The target is a helix-turn-helix transcriptional regulator from Acinetobacter.

Target sequence: MDIENNDSIGSRLGKERLRFGFTQLELAEKLDLDKQTVYRYENDKRMMKIDDLQKLLGLGFDVIFILSGKNSDSANHLTQRDKDWLALYKQTNVNQREALFTMAQSFASSFPSDIAD

Starting antibody Fv, with heavy (HC) and light (LC) chains each numbered sequentially: VH: QVQLQESGPGLVKPSETLSLTCTVSGYSSFSGYIWGWIRQPPGKGLEWIGSINYFGITFYNPSLKTRVTISVDTSKNQFSLKLSSVTAADTAVYYCARLLISTRSSSKYPSAQFDIWGQGTMVTVSS VL: QSALTQPPSASGSPGQSVTISCTGTSSDVGRYRYVSWYQQHPGKAPKLMIYEDSKRPSGVPDRFSGSKSGNTASLTVSGLQAEDEADYYCSSFAAGMRLVFGGGTKLTVL

Computed backbone of the complex, before any changes:
Amino acid sequence: MDIENNDSIGSRLGKERLRFGFTQLELAEKLDLDKQTVYRYENDKRMMKIDDLQKLLGLGFDVIFILSGKNSDSANHLTQRDKDWLALYKQTNVNQREALFTMAQSFASSFPSDIAD
Amino acid sequence: QVQLQESGPGLVKPSETLSLTCTVSGYSSFSGYIWGWIRQPPGKGLEWIGSINYFGITFYNPSLKTRVTISVDTSKNQFSLKLSSVTAADTAVYYCARLLISTRSSSKYPSAQFDIWGQGTMVTVSS
Amino acid sequence: QSALTQPPSASGSPGQSVTISCTGTSSDVGRYRYVSWYQQHPGKAPKLMIYEDSKRPSGVPDRFSGSKSGNTASLTVSGLQAEDEADYYCSSFAAGMRLVFGGGTKLTVL
């Protein structure tokens, strides 16, 4: 049994946090959360709230990568991860779905082409 | 085209609070960007004051953090700067600017740069 | 003053190349790796010239180039022209989403 897999929503949150140079405490403060909550998110001990995903998007975190493991500039068709994303979407309510869509739109609009004008 | 315009009093008395507003106009989505304040004392270099995003999450220069408040009014596409207890050292041209953070791509680290700037407004601190 | 060190001045004659350096700690340049460069003419707002160490925004001439080695980023202006006379600032995106500017370099065209 080799379930050594650090490729989860929580682990990818941790990767993005470190990529931006935040400690768990610093990120928790920015999200108005306890440090323990960020710890639990990163260790898959607690489901992340949609409000927190919106805030992560607003910090510039790659939320598509966090949720799906897929690089946002990857070209191509639906993978198994894309199907997992859609299944997760189907478990959300209308408000959560609208938040996810808004996050995806904001994420896409931050693409470097905005600098090129 | 996206445009940023600073507004506010050009003269502030010592010990009072400097207050400026940046109005963002054009076709840009206000969400998805971070908005910054930068100042430049006469004849000196650029100094980042702080930044704010759509949700009101702020980042401040540690040297100014105790005196700075940045806020956002998303209904008006505006963000504001308040700098308390000003002295002559706070005399500067104040710029607002858009901070564009690129999404995860082939890059190992995030990139961010101020791609659109306001014209700047001179604020003088004098008795 | 600044965590990013630039020479206070640089000069060159028309047609020559000039390189402006920007040196920081590994936490400012090497570790957080991406450096941007801004040009500022007197009385004007800064203009982004280089981002992500070496990329140019649309409308910036290719005679402006950027590079980075270790903890030092460099801006090179080749084919120097009179309108290149300006102040140049490097900037880095540091840990915790902080922005850092260099002290600036006044480029004089002789």

Every structure and effect described here is computed, and none has been confirmed by experiment.

Variant 1 combines HC I57->M and HC S102->P, and predicted binding is far weaker than for the starting design, the incumbent. In CDR-H2, HC I57 rests against target K30, K55 and L59, while HC S102 in CDR-H3 only grazes target S110. The variant cannot be placed reliably on the target, so its contacts are unknown. A more flexible side chain at 57 or a stiffer backbone at 102 could be responsible.

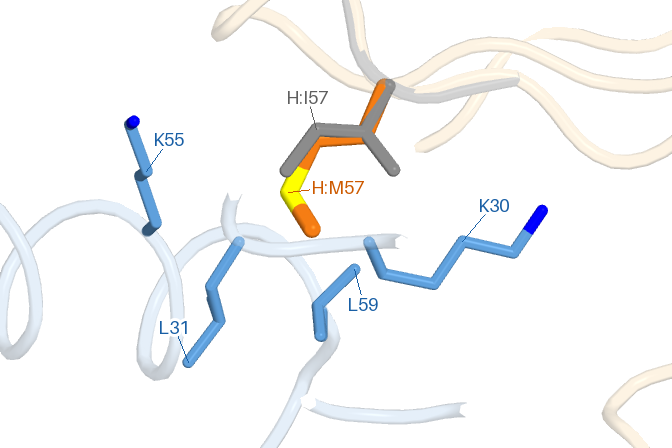
HC I57->M near target K30, K55 and L59, with the old side chain gray, the new one orange and target residues blue. These views use one predicted model apiece and draw its polar contacts as dashes; some don't hold up in repeat predictions, and the text doesn't count them.

Variant 2 carries HC I57->L, HC P110->D and LC P57->Y, and strongly underperforms the incumbent in silico. No dependable complex emerges. Leucine keeps the size of HC I57 but moves its branch point. Aspartate puts a charge where HC P110 lies against target R19 and F20, plausibly a poor trade beside an aromatic ring. LC P57, in CDR-L2, has no consistent contact to lose.

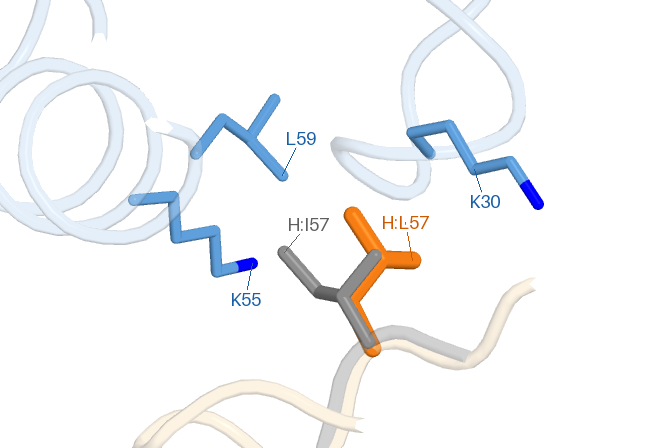
HC I57->L beside target K30, K55 and L59.

Variant 3 pairs HC F55->Y with HC I57->M and is predicted to bind far more weakly, with no trustworthy binding mode. HC F55 leans on the helical target residues Q54 and K55, so both edits alter the same CDR-H2 surface. The added hydroxyl may be unwelcome, but the methionine it shares with variant 1 could account for the loss alone.

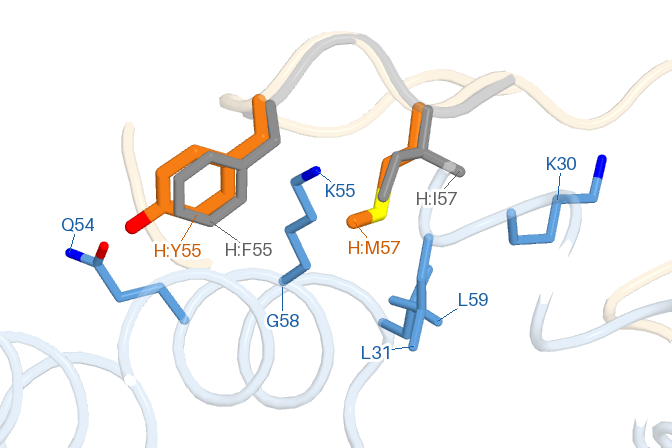
HC F55->Y and HC I57->M with target K30, Q54, K55 and L59.

With HC I57->Q and HC D115->F, variant 4 is expected to be a much weaker binder. Its position on the target is again uncertain. Glutamine brings a polar amide to a site formed by target L59 and, presumably, the aliphatic stems of K30 and K55. HC D115 makes no regular target contact, though replacing it could disturb the base of CDR-H3.

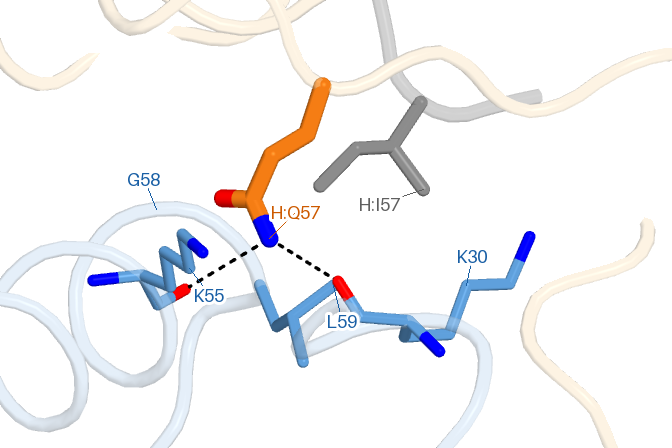
HC I57->Q among target K30, K55, G58 and L59.

Variant 5 introduces HC G32->A, HC T58->N and HC Y109->L, and predicted binding is essentially unchanged. Position 58 keeps its backbone hydrogen bond to target K30, a bond that needs no particular side chain. HC L109 brushes target R19 as the tyrosine does, and HC A32 gives up a faint contact with target S106. The binder repositions and HC S105 gains a backbone hydrogen bond to target D62, without net benefit. The incumbent stays.

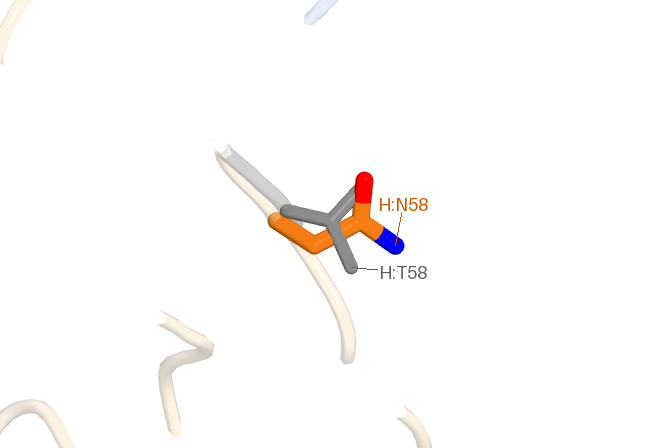
HC T58->N, with no target residue near enough to be drawn.

For variant 6, with HC Y33->Q, HC S106->N and HC P110->F, the predicted effect is strongly negative. The modelled complex is too uncertain to read. In the incumbent, HC Y33 has no lasting target contact and HC S106 only skims target N71 and D73. HC P110 is the most engaged of these, and a bulky phenylalanine may not fit its place against target R19 and F20, although no variant tests this alone.

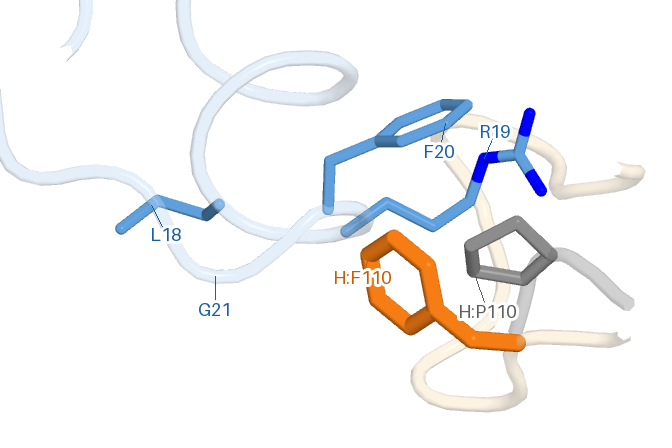
HC P110->F next to target R19, F20 and G21.

Variant 7 brings together HC I57->F, HC S102->T and LC G96->D, and is predicted to bind much more weakly. No reliable placement is found. LC G96, in CDR-L3, normally forms a main-chain hydrogen bond with target F20, which a charged side chain might disturb, while the HC S102 contact is marginal. Replacements of HC I57 have now accompanied large losses whether aliphatic, polar or aromatic. That suggests a shape-specific site, though each came with other edits.

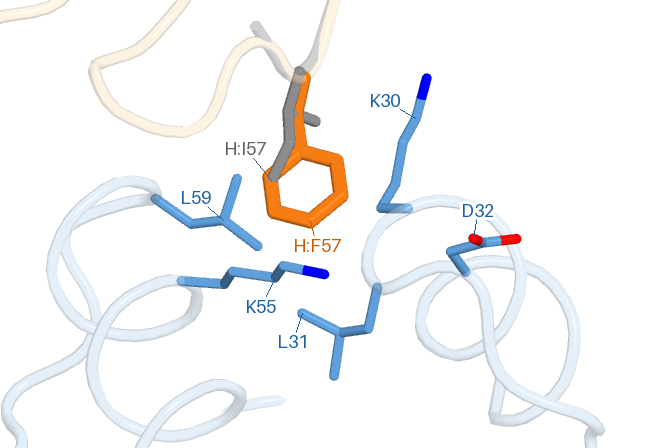
HC I57->F beside target K30, L31, K55 and L59.

Variant 8 makes the single edit HC S105->R and outperforms the incumbent in silico. The serine in CDR-H3 only grazes target N71 and D73. With the binder somewhat repositioned, arginine forms a salt bridge with E16 on a target helix and lies along target R19, D62, F65 and N71. Its reach and charge appear to suit this partly acidic patch well enough to outweigh the nearby positive charge of R19. This becomes the incumbent.

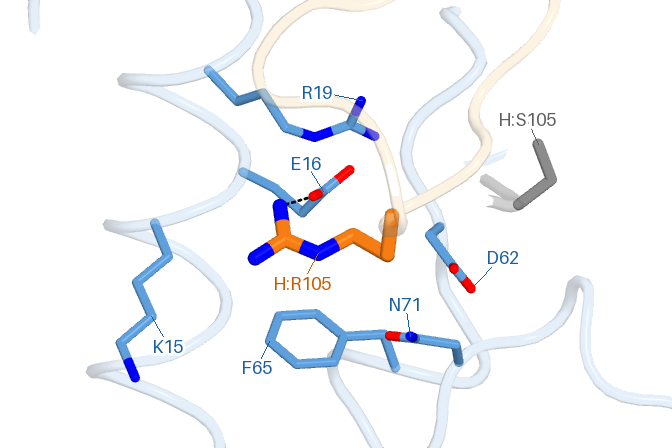
HC S105->R with target E16, R19, D62, F65 and N71.

Variant 9 adds HC N53->Y, HC R104->G and LC G96->L, and predicted binding is far weaker, leaving no credible complex to inspect. Each edited residue makes a hydrogen bond in the incumbent: HC N53 to the backbone of target G58, HC R104 through its own backbone to target R19, and LC G96 to the backbone of target F20. Tyrosine and leucine may crowd these close approaches, while glycine removes the contact of HC R104 with target D73. Their shares cannot be separated.

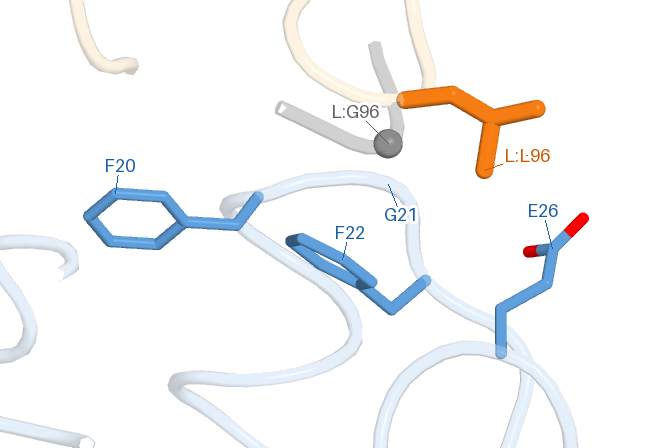
LC G96->L near target F20, G21, F22 and E26.

HC T103->S alone, variant 10, has a neutral predicted effect. Threonine bonds through its backbone to target R19 and sits against the target loop residue G60. Serine keeps the R19 bond, hydrogen bonds to the G60 backbone and touches target F20. The threonine methyl therefore seems dispensable, but the new contacts bring no clear gain and the edit is not kept.

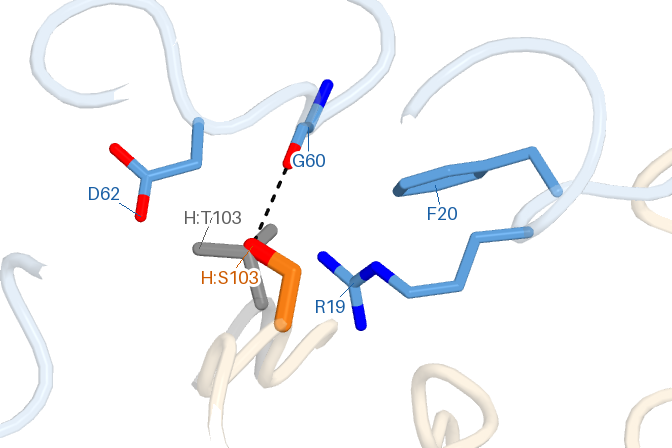
HC T103->S with target R19, F20, G60 and D62.

Variant 11, comprising HC T58->R, LC S58->G and LC G96->A, is expected to be a weaker binder. HC R58 retains the backbone bond to target K30, and LC position 58 stays out of contact. LC A96 bonds to the backbones of target F20 and G21 and meets F22. Elsewhere, HC T103 gains contacts with target F20 and G60, and HC R105 bonds to target N71. However, HC F55 leaves target Q54 and K55, and HC R104 loses its bond to target R19. These losses may outweigh the gains.

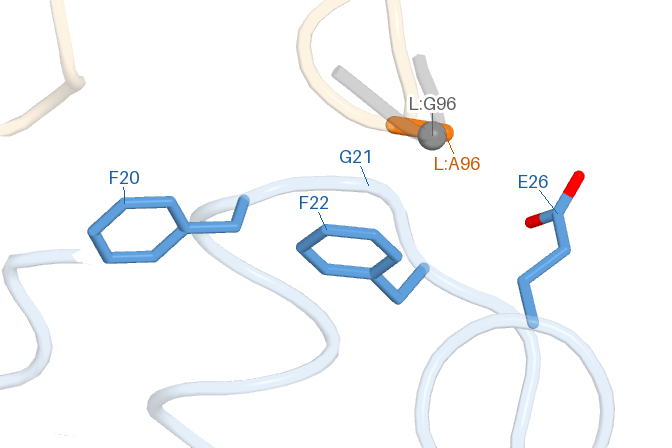
LC G96->A beside target F20, G21, F22 and E26.

Variant 12 combines HC F55->L, HC R104->S and LC A95->P, and is predicted to bind more tightly. Leucine covers target Q54 and K55 as phenylalanine does, so an aromatic ring seems unnecessary there. HC S104 keeps the backbone bond to target R19 and hydrogen bonds to target D73, which the arginine simply lies against. LC P95 settles onto target G21, where alanine only brushes F20 and G21, and may also stiffen CDR-L3. No edit can be credited individually, and all three pass into the new incumbent.

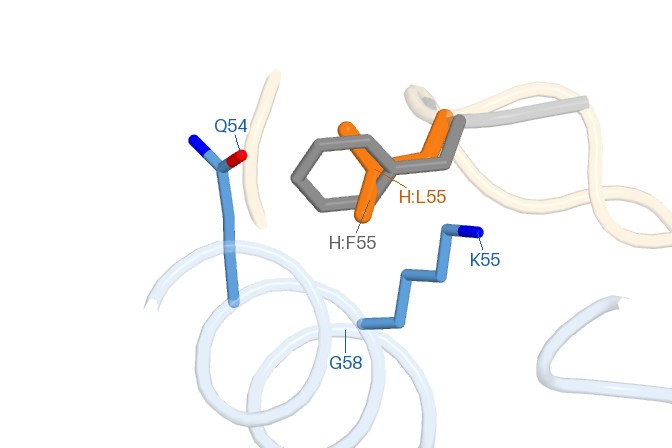
HC F55->L against target Q54, K55 and G58.

In variant 13, HC I34->L joins HC T103->S, and the predicted effect is positive. HC S103 retains the backbone bond to target R19 and the contact with G60, adding a hydrogen bond to the G60 backbone. HC L34, in CDR-H1, loses the isoleucine's slight touch on target G58, and HC R105 no longer rests on target R19. Since the serine edit is neutral in variant 10, the gain may come from the leucine or the changed background; the contacts do not settle it. Both edits are carried forward.

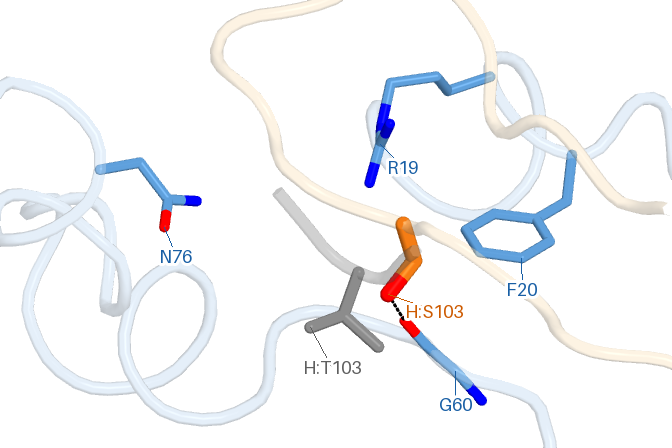
HC T103->S near target R19, F20 and G60.

Variant 14, with HC S103->P and LC M97->F, underperforms the incumbent in silico by a wide margin. LC F97 meets the same hydrophobic target residues as methionine: F20, F22 and L59. HC P103, however, loses the hydrogen bonds to target R19 and G60 and only skims them and D62. The binder moves, and HC R105 loses a hydrogen bond to target N71. Proline has neither a backbone NH nor a hydroxyl, making it the likelier cause, though the larger LC side chain could contribute.

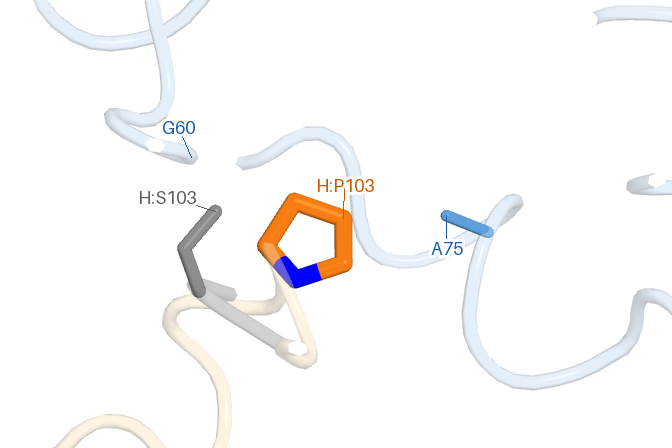
HC S103->P with target G60 and A75.

Variant 15 is LC G96->S, and predicted binding holds about level. Serine preserves the main-chain bonds to target F20 and G21 and adds a contact with F22. A small side chain thus seems to fit here, which suggests that the loss in variant 11 may stem from the edits accompanying its alanine. The incumbent keeps glycine.

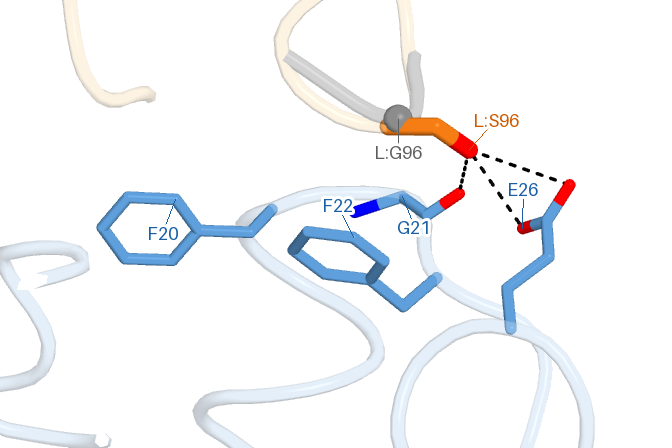
LC G96->S next to target F20, G21, F22 and E26.

Variant 16, HC S104->G, performs about the same as the incumbent in silico. The binder shifts, and the backbone hydrogen bond to target R19 fades to a light touch. The contacts do not explain why this costs so little, but the result hints that glycine at 104 is not the main problem in variant 9. The edit is not adopted.

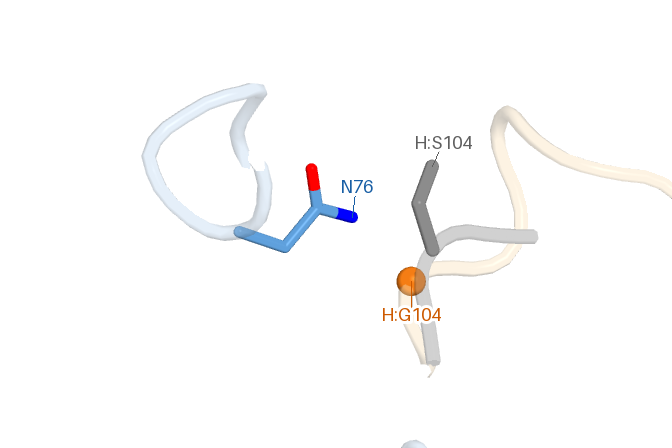
HC S104->G near target N76.

The best design overall is variant 13, carrying HC I34->L, F55->L, T103->S, R104->S and S105->R, plus LC A95->P. Its modelled interface is confident, and its predicted binding is far stronger than that of the starting design.

Final sequence: VH: QVQLQESGPGLVKPSETLSLTCTVSGYSSFSGYLWGWIRQPPGKGLEWIGSINYLGITFYNPSLKTRVTISVDTSKNQFSLKLSSVTAADTAVYYCARLLISSSRSSKYPSAQFDIWGQGTMVTVSS VL: QSALTQPPSASGSPGQSVTISCTGTSSDVGRYRYVSWYQQHPGKAPKLMIYEDSKRPSGVPDRFSGSKSGNTASLTVSGLQAEDEADYYCSSFAPGMRLVFGGGTKLTVL

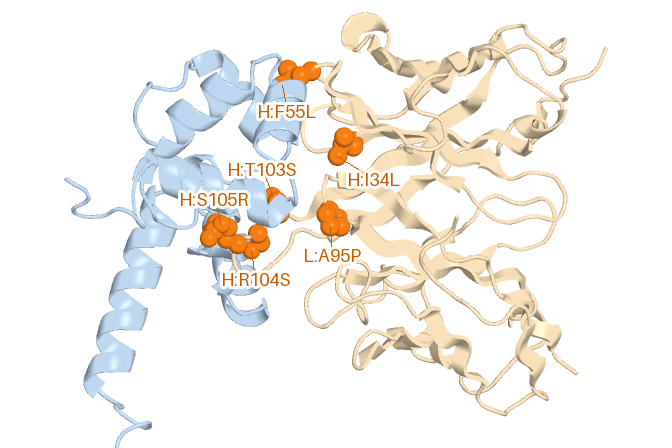
The whole final complex, with the target pale blue, the binder pale orange and side chains that differ from the start as orange spheres.

The predictions favor a binder that covers the target's hydrophobic F20, F22 and L59 and surrounds them with polar contacts. HC I57, HC F59 and LC M97 supply the nonpolar center, with HC L55 against target Q54 and K55, HC P110 against R19 and F20, and LC P95 against G21. Hydrogen bonds run from HC N53 to target G58, from the HC T58 backbone to K30, and from LC G96 to F20 and G21. In CDR-H3, the models favor small polar residues at 103 and 104 beside target R19, followed by a long cationic side chain at 105. That arginine, which pairs with target E16, is the only improvement isolated to one edit. LC R98 forms another salt bridge, with target E26.

The predictions disfavor replacing HC I57 or HC P110, placing tyrosine at HC 53 or proline at HC 103, and putting a bulky or charged residue at LC 96, where glycine or serine suits. These cautions all rest on combined edits, so they mark likely risks rather than isolated causes.